The target is a DUF4242 domain-containing protein from Rhodobacterales.

Target sequence: MKHFIATHTCFSEEARRAFIENTKALTHKEMIEGTQTAKAKMVAHWMGKDEFFFCHWLAESEEAIHEALEAQGLADIIVTNANEMVRFISASDLKDEPVGDPDDF

Starting minibinder sequence: SRRQERQLLLVIGQLLIDTIRRRSAGDPFGGRARQNADALEAAVNALAGNLDPTDDELRAFTRKIIEFMRENQAYRPAKKARAAQ

Computed backbone of the complex, before any changes:
Amino acid sequence: MKHFIATHTCFSEEARRAFIENTKALTHKEMIEGTQTAKAKMVAHWMGKDEFFFCHWLAESEEAIHEALEAQGLADIIVTNANEMVRFISASDLKDEPVGDPDDF
Amino acid sequence: SRRQERQLLLVIGQLLIDTIRRRSAGDPFGGRARQNADALEAAVNALAGNLDPTDDELRAFTRKIIEFMRENQAYRPAKKARAAQ
């Protein structure tokens, strides 16, 4: 599994409102677990008040992320660009290892 | 703030350019995607040189990003285009 940052926007303000209405009553667990597939797992979601919002994925590939969004019926609501991130460090899971050079991963 | 928004838009623009260039590399049908990446890069460079953009300039750049994302989400490198359906 590789780490990806996914950048999202909705196709329209109407689509953005629909996305918010369809998700706002979900629990955090329901939202995170509802996007899981064998090949792509959303592990964090960040949405502000501005146009773009973001997710962190663990996935086999960029294509696996798009397939997971298609399976959830979201591919016609949100537009997604996923970039692999090879150096990942989180305060919630600190490991006793060197930070490392991205070029060595 | 406009400064924070400018910084975010520049980051998003670079991420999009990097992604599409990687996906279209070596694809004989990817010339349009590479041309779109070149056009977005020119727009990113112009915004990078504008340290104090107006709200209208930021909105115009945001529109370019959204349009770029929409055009390039439909792009599928030849090996996977029909298998995804």

All structures and all shifts in binding described here were computed, and none was checked by experiment.

The first variant made the change M69L in helix 3 of the binder, where the methionine lay against target residues T7, H8, T9, F52, V79 and T80. Predicted affinity fell relative to the starting design, which remained the current lead. The variant could not be placed on the target with confidence. Leucine is also hydrophobic, but it is shorter and branched, and it probably could not follow this surface as the flexible methionine did.

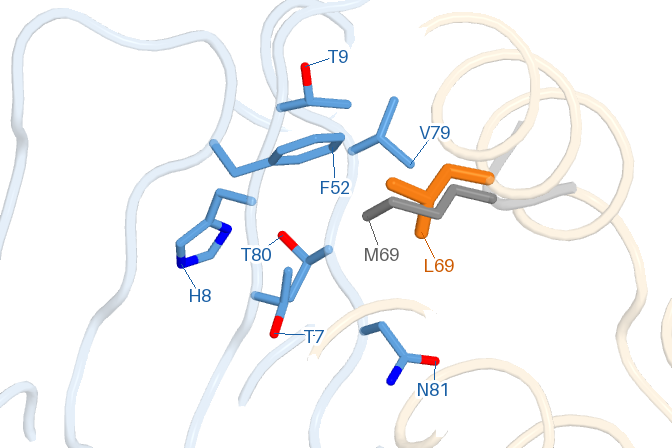
M69L, with the old side chain in gray, the new one in orange, and target residues T7, H8, T9, F52, V79, T80 and N81 in blue. Dashes in these pictures mark polar contacts in a single prediction; the text follows the consensus of the predictions, so the two can differ.

In helix 1 of the binder, R22F replaced an arginine that only grazed the target's E62, A82 and N83. The calculation disfavored the change. No reliable model of the complex emerged, but a rigid aromatic ring may have been hard to accommodate at this mostly polar edge of the site.

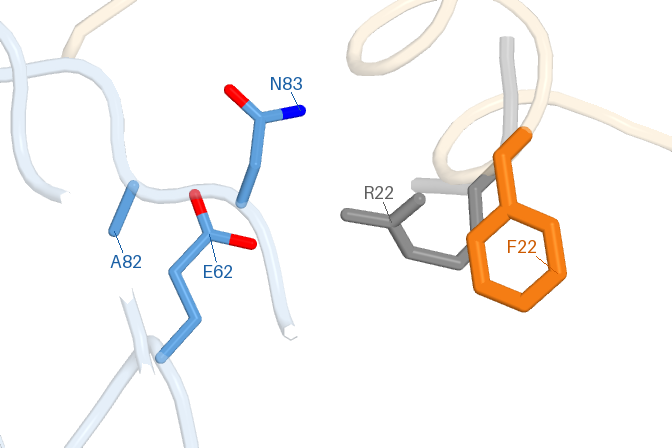
R22F beside target residues E62, A82 and N83.

L8R changed a helix 1 leucine that rested on the target's F54. Predicted affinity decreased, and the binder's position became uncertain. Leucine is a natural partner for a phenylalanine ring, so the likely cost was putting a charge, which prefers water, into a nonpolar contact.

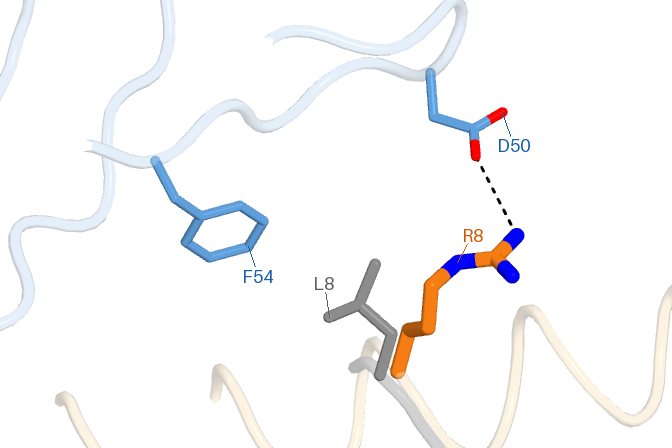
L8R with target residues D50 and F54.

Next came K80Y, at a lysine near the end of the binder's helix 3 that had no consistent contact with the target. Predicted affinity stayed about the same, and the change was not kept. The tyrosine did lean against the target's E63, but that extra contact apparently added little.

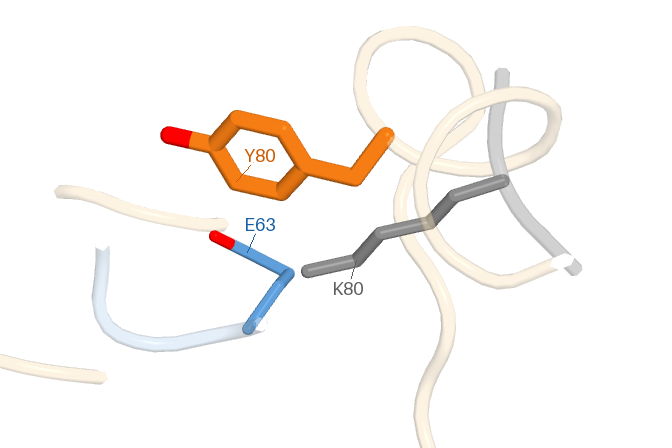
K80Y near target residue E63.

R22A cut the binder arginine that skimmed target residues E62, A82 and N83 down to a methyl group. The calculation was essentially indifferent, so the starting design stayed the current lead. Alanine made no lasting contact, and the binder's neighboring R23 stopped packing against the target's E62 while keeping its salt bridge. Read alongside R22F, this suggests that the arginine contributed little, and that phenylalanine had brought a problem of its own.

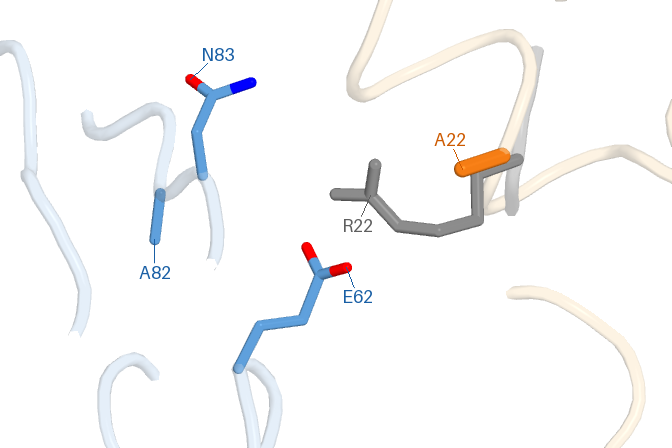
R22A alongside target residues E62, A82 and N83.

E5K reversed the charge of a glutamate early in the binder's helix 1, which had no regular partner on the target. Predicted affinity rose, and this variant became the current lead. The lysine lay against the target's D50 and formed salt bridges with both D50 and E51, so the change probably turned repulsion from this acidic loop into attraction. Helix 3 contacts shifted too: the binder's T62 took over from I66 in touching E51, and its M69 lost contact with the target's H8 and F52.

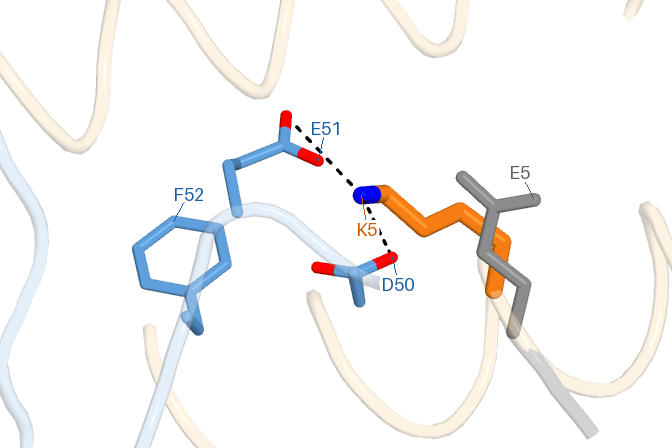
E5K with target residues D50, E51 and F52.

With K5 in place, I66Y altered a helix 3 isoleucine that touched the target's T9. Predicted affinity fell sharply. The modelling gave no dependable bound arrangement. Because this position sits between the binder's T62 and M69 on the contact face, there was plausibly too little room for a tyrosine ring.

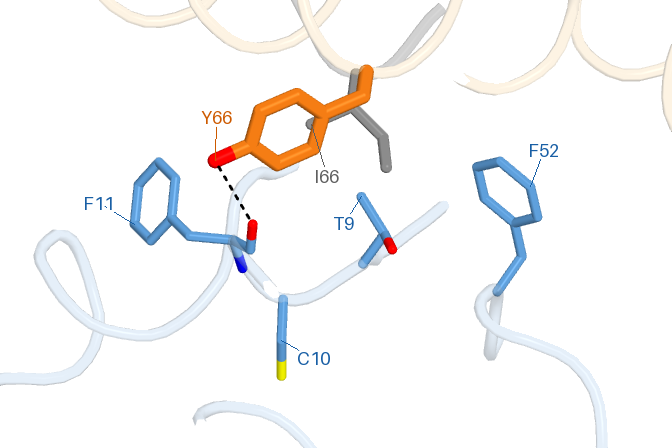
I66Y among target residues T9, C10, F11 and F52.

The binder's L15, changed in L15Q, packed against the target's N83 and had backbone hydrogen bonds with N81 and N83. This variant was strongly disfavored by the calculation, which could not settle on a placement for it. Glutamine might look suited to a pair of asparagines, but leucine's nonpolar bulk may have been what seated helix 1 closely enough for those hydrogen bonds to form.

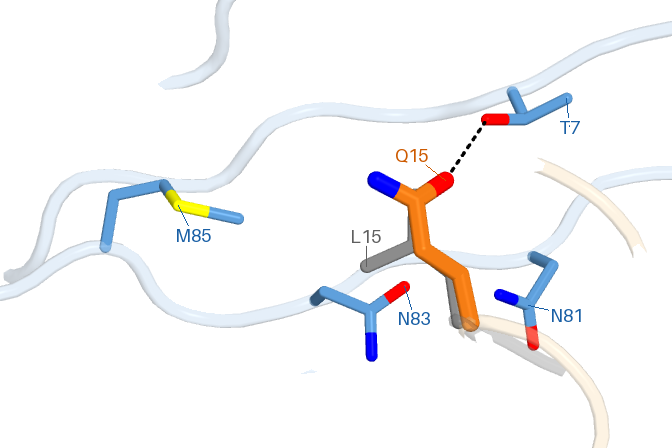
L15Q with target residues T7, N81, N83 and M85.

T62F put phenylalanine in place of a helix 3 threonine that sat against the target's E51 and F52. A large decrease in predicted affinity followed, with no trustworthy structure of the complex. Two aromatic rings can pack well when they have space, but the small threonine already reached F52, and a much larger side chain probably crowded the loop.

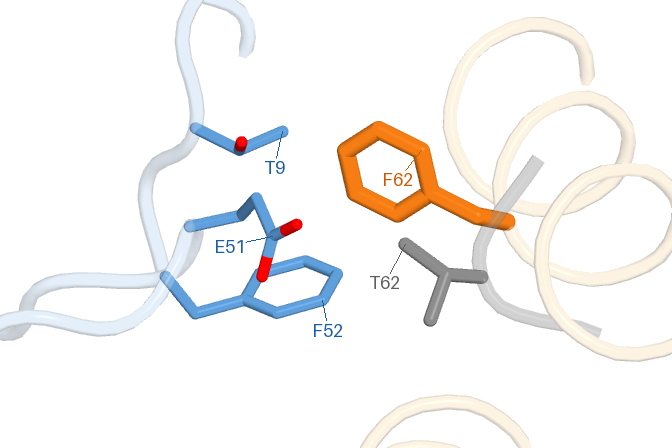
T62F next to target residues T9, E51 and F52.

Farther along helix 3, R70P replaced an arginine in contact with the target's F11 and V79. Predicted affinity dropped steeply, and the binding geometry was left unresolved. Proline lacks the backbone NH needed for helical hydrogen bonding and tends to kink a helix. Here it likely disturbed the binder's adjacent M69 as well as removing the arginine's own contacts.

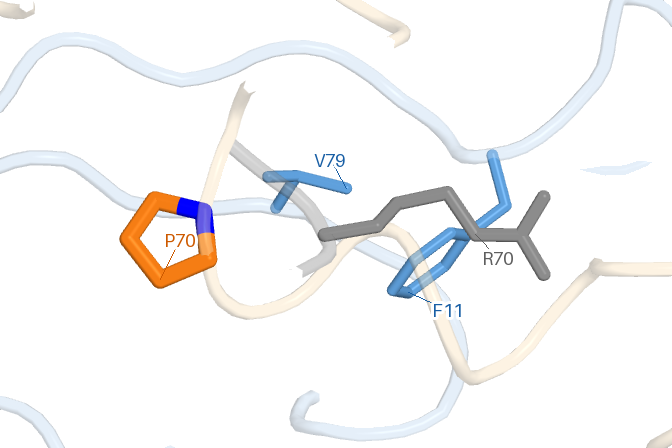
R70P with target residues F11 and V79.

P77R exchanged a helix 3 proline, which made no persistent contact with the target, for arginine. Predicted affinity increased greatly, and the change joined E5K in the current lead. The arginine formed a salt bridge with the target's D76 and a hydrogen bond to the backbone of A75. Nearby, the binder's R76 gained a salt bridge to the target's E63 and packing against H66, while its K80 came to rest on E63.

There were losses as well: the binder's R23 no longer packed against the target's E62, and its Q73 gave up a hydrogen bond to the target's T80 backbone. Removing proline may have let the end of helix 3 form properly, while arginine added a positive charge facing an acidic surface. This one variant could not separate the two effects.

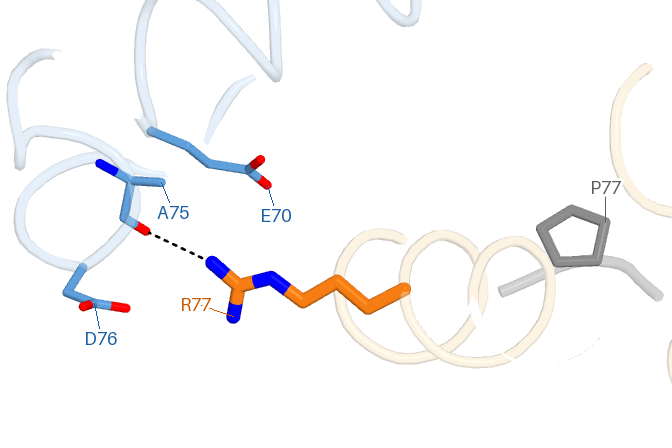
P77R, with the old binder laid onto the new pose, near target residues E70, A75 and D76.

I66R returned to the binder's I66, which in the current lead touched both T9 and F52 of the target. The calculation heavily disfavored it. That was despite a new salt bridge to the target's E51 and a hydrogen bond to the backbone of C10. The packing on T9 and F52 was gone, as was a contact between the binder's L8 and the target's D50. Together with I66Y, this points to a need for a compact hydrophobic side chain that new polar bonds could not make up for.

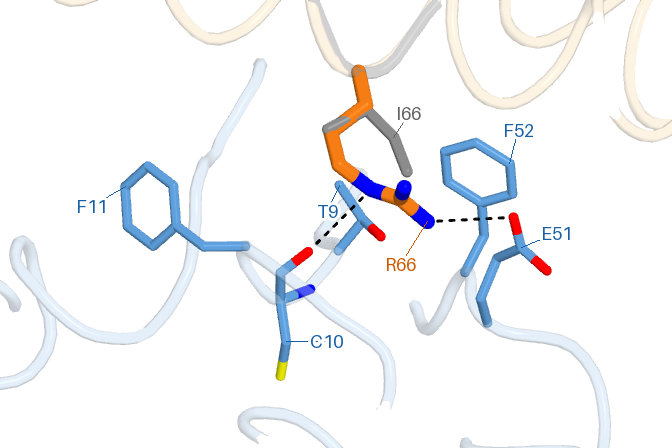
I66R among target residues T9, C10, F11, E51 and F52.

K80E reversed the charge of a binder lysine that by now lay against the target's E63 and formed salt bridges with E63 and E67. Predicted affinity fell by a wide margin. The glutamate found no stable partner, and the binder's R76 lost its bridge to E63, while its L8 and L9 lost contact with the target's D50 and F52, respectively. Repulsion from the acidic target helix is the likely cause. Tyrosine had been tolerated here, but it carries no charge and was tested before K80 had engaged the target.

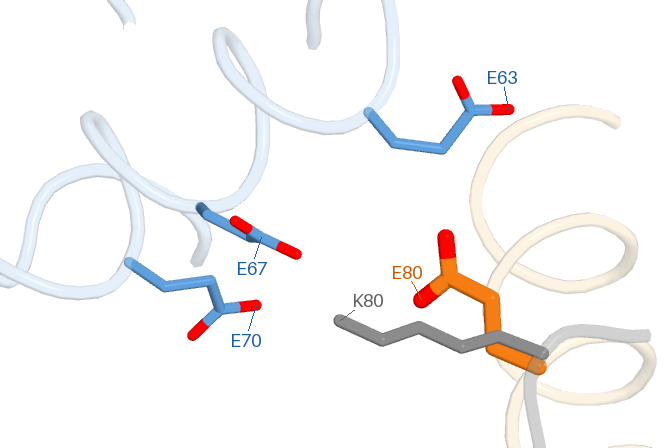
K80E facing target residues E63, E67 and E70.

K5E restored the binder's original glutamate in place of the lysine paired with the target's D50 and E51. Predicted affinity decreased, so the current lead kept K5. Both salt bridges disappeared, along with the contact between the binder's L8 and D50. Gains elsewhere, including a salt bridge from the binder's K80 to the target's E70, evidently did not compensate. Lysine thus appeared to suit this position better with or without R77.

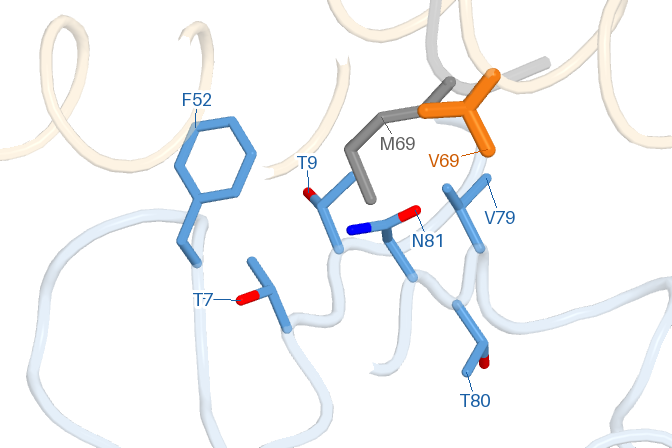
K5E beside target residues D50, E51 and F52.

R70K swapped one positive side chain for another at the binder arginine that rested on the target's F11. The calculation favored the change, and it was carried into the current lead. Lysine kept the packing on F11 and added a hydrogen bond to its backbone, while the binder's M69 regained contact with the target's F52 and its L8 lost contact with D50. Unlike proline, lysine sits comfortably in a helix, and it may fit beside this loop more easily than the bulkier arginine. Arginine had made the same hydrogen bond in some earlier models, however, so that bond alone does not explain the gain.

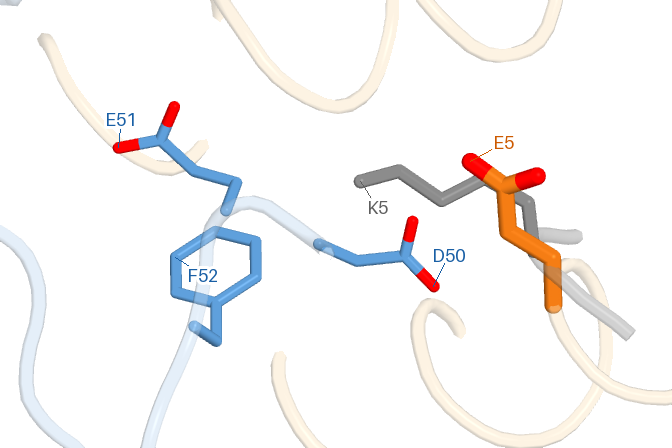
Correction-free ordering matters here, so the comparison is worth restating: it was R70K that was carried forward.



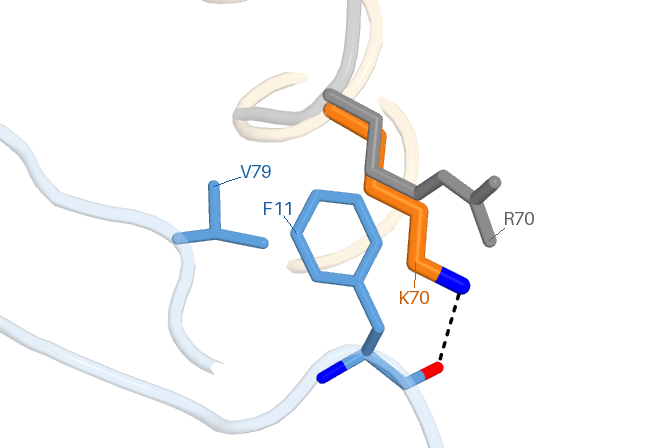
R70K with target residues F11 and V79.

The best design overall combined E5K, R70K and P77R. Its predicted affinity was far higher than that of the starting design, and its interface was modelled with confidence.

Final sequence: SRRQKRQLLLVIGQLLIDTIRRRSAGDPFGGRARQNADALEAAVNALAGNLDPTDDELRAFTRKIIEFMKENQAYRRAKKARAAQ

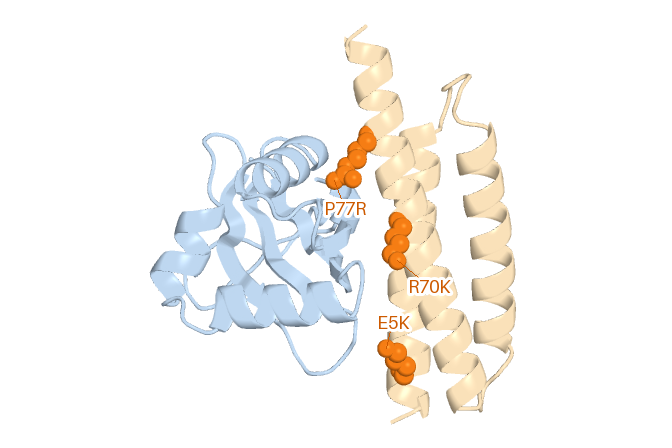
The whole final complex, with the target in pale blue, the binder in pale orange, and the side chains that differ from the start as orange spheres.

For this target, the predictions favor a binder with a closely fitted, largely hydrophobic center. On helix 1, L8 and I12 cover the patch formed by the target's T7, F52 and F54, while L15, L16 and T19 meet the target's N81 and N83 through packing and hydrogen bonds. On helix 3, a small T62, compact I65 and I66, and a long, flexible M69 fit around the target's T9, F52 and V79.

Around that center, the predictions favor positive side chains. The binder's K5 pairs with the target's D50 and E51, and its R23 with E62. Its R76, R77 and K80 face the acidic surface made by E63, E67, E70 and D76, and lysine at binder position 70 suits the target's F11. The changes to avoid are negative charge at binder positions 5 and 80, charged or polar replacements for L8, L15 and I66, aromatic rings at 22, 62 and 66, shorter branched residues at 69, and proline in the contacting stretch of helix 3.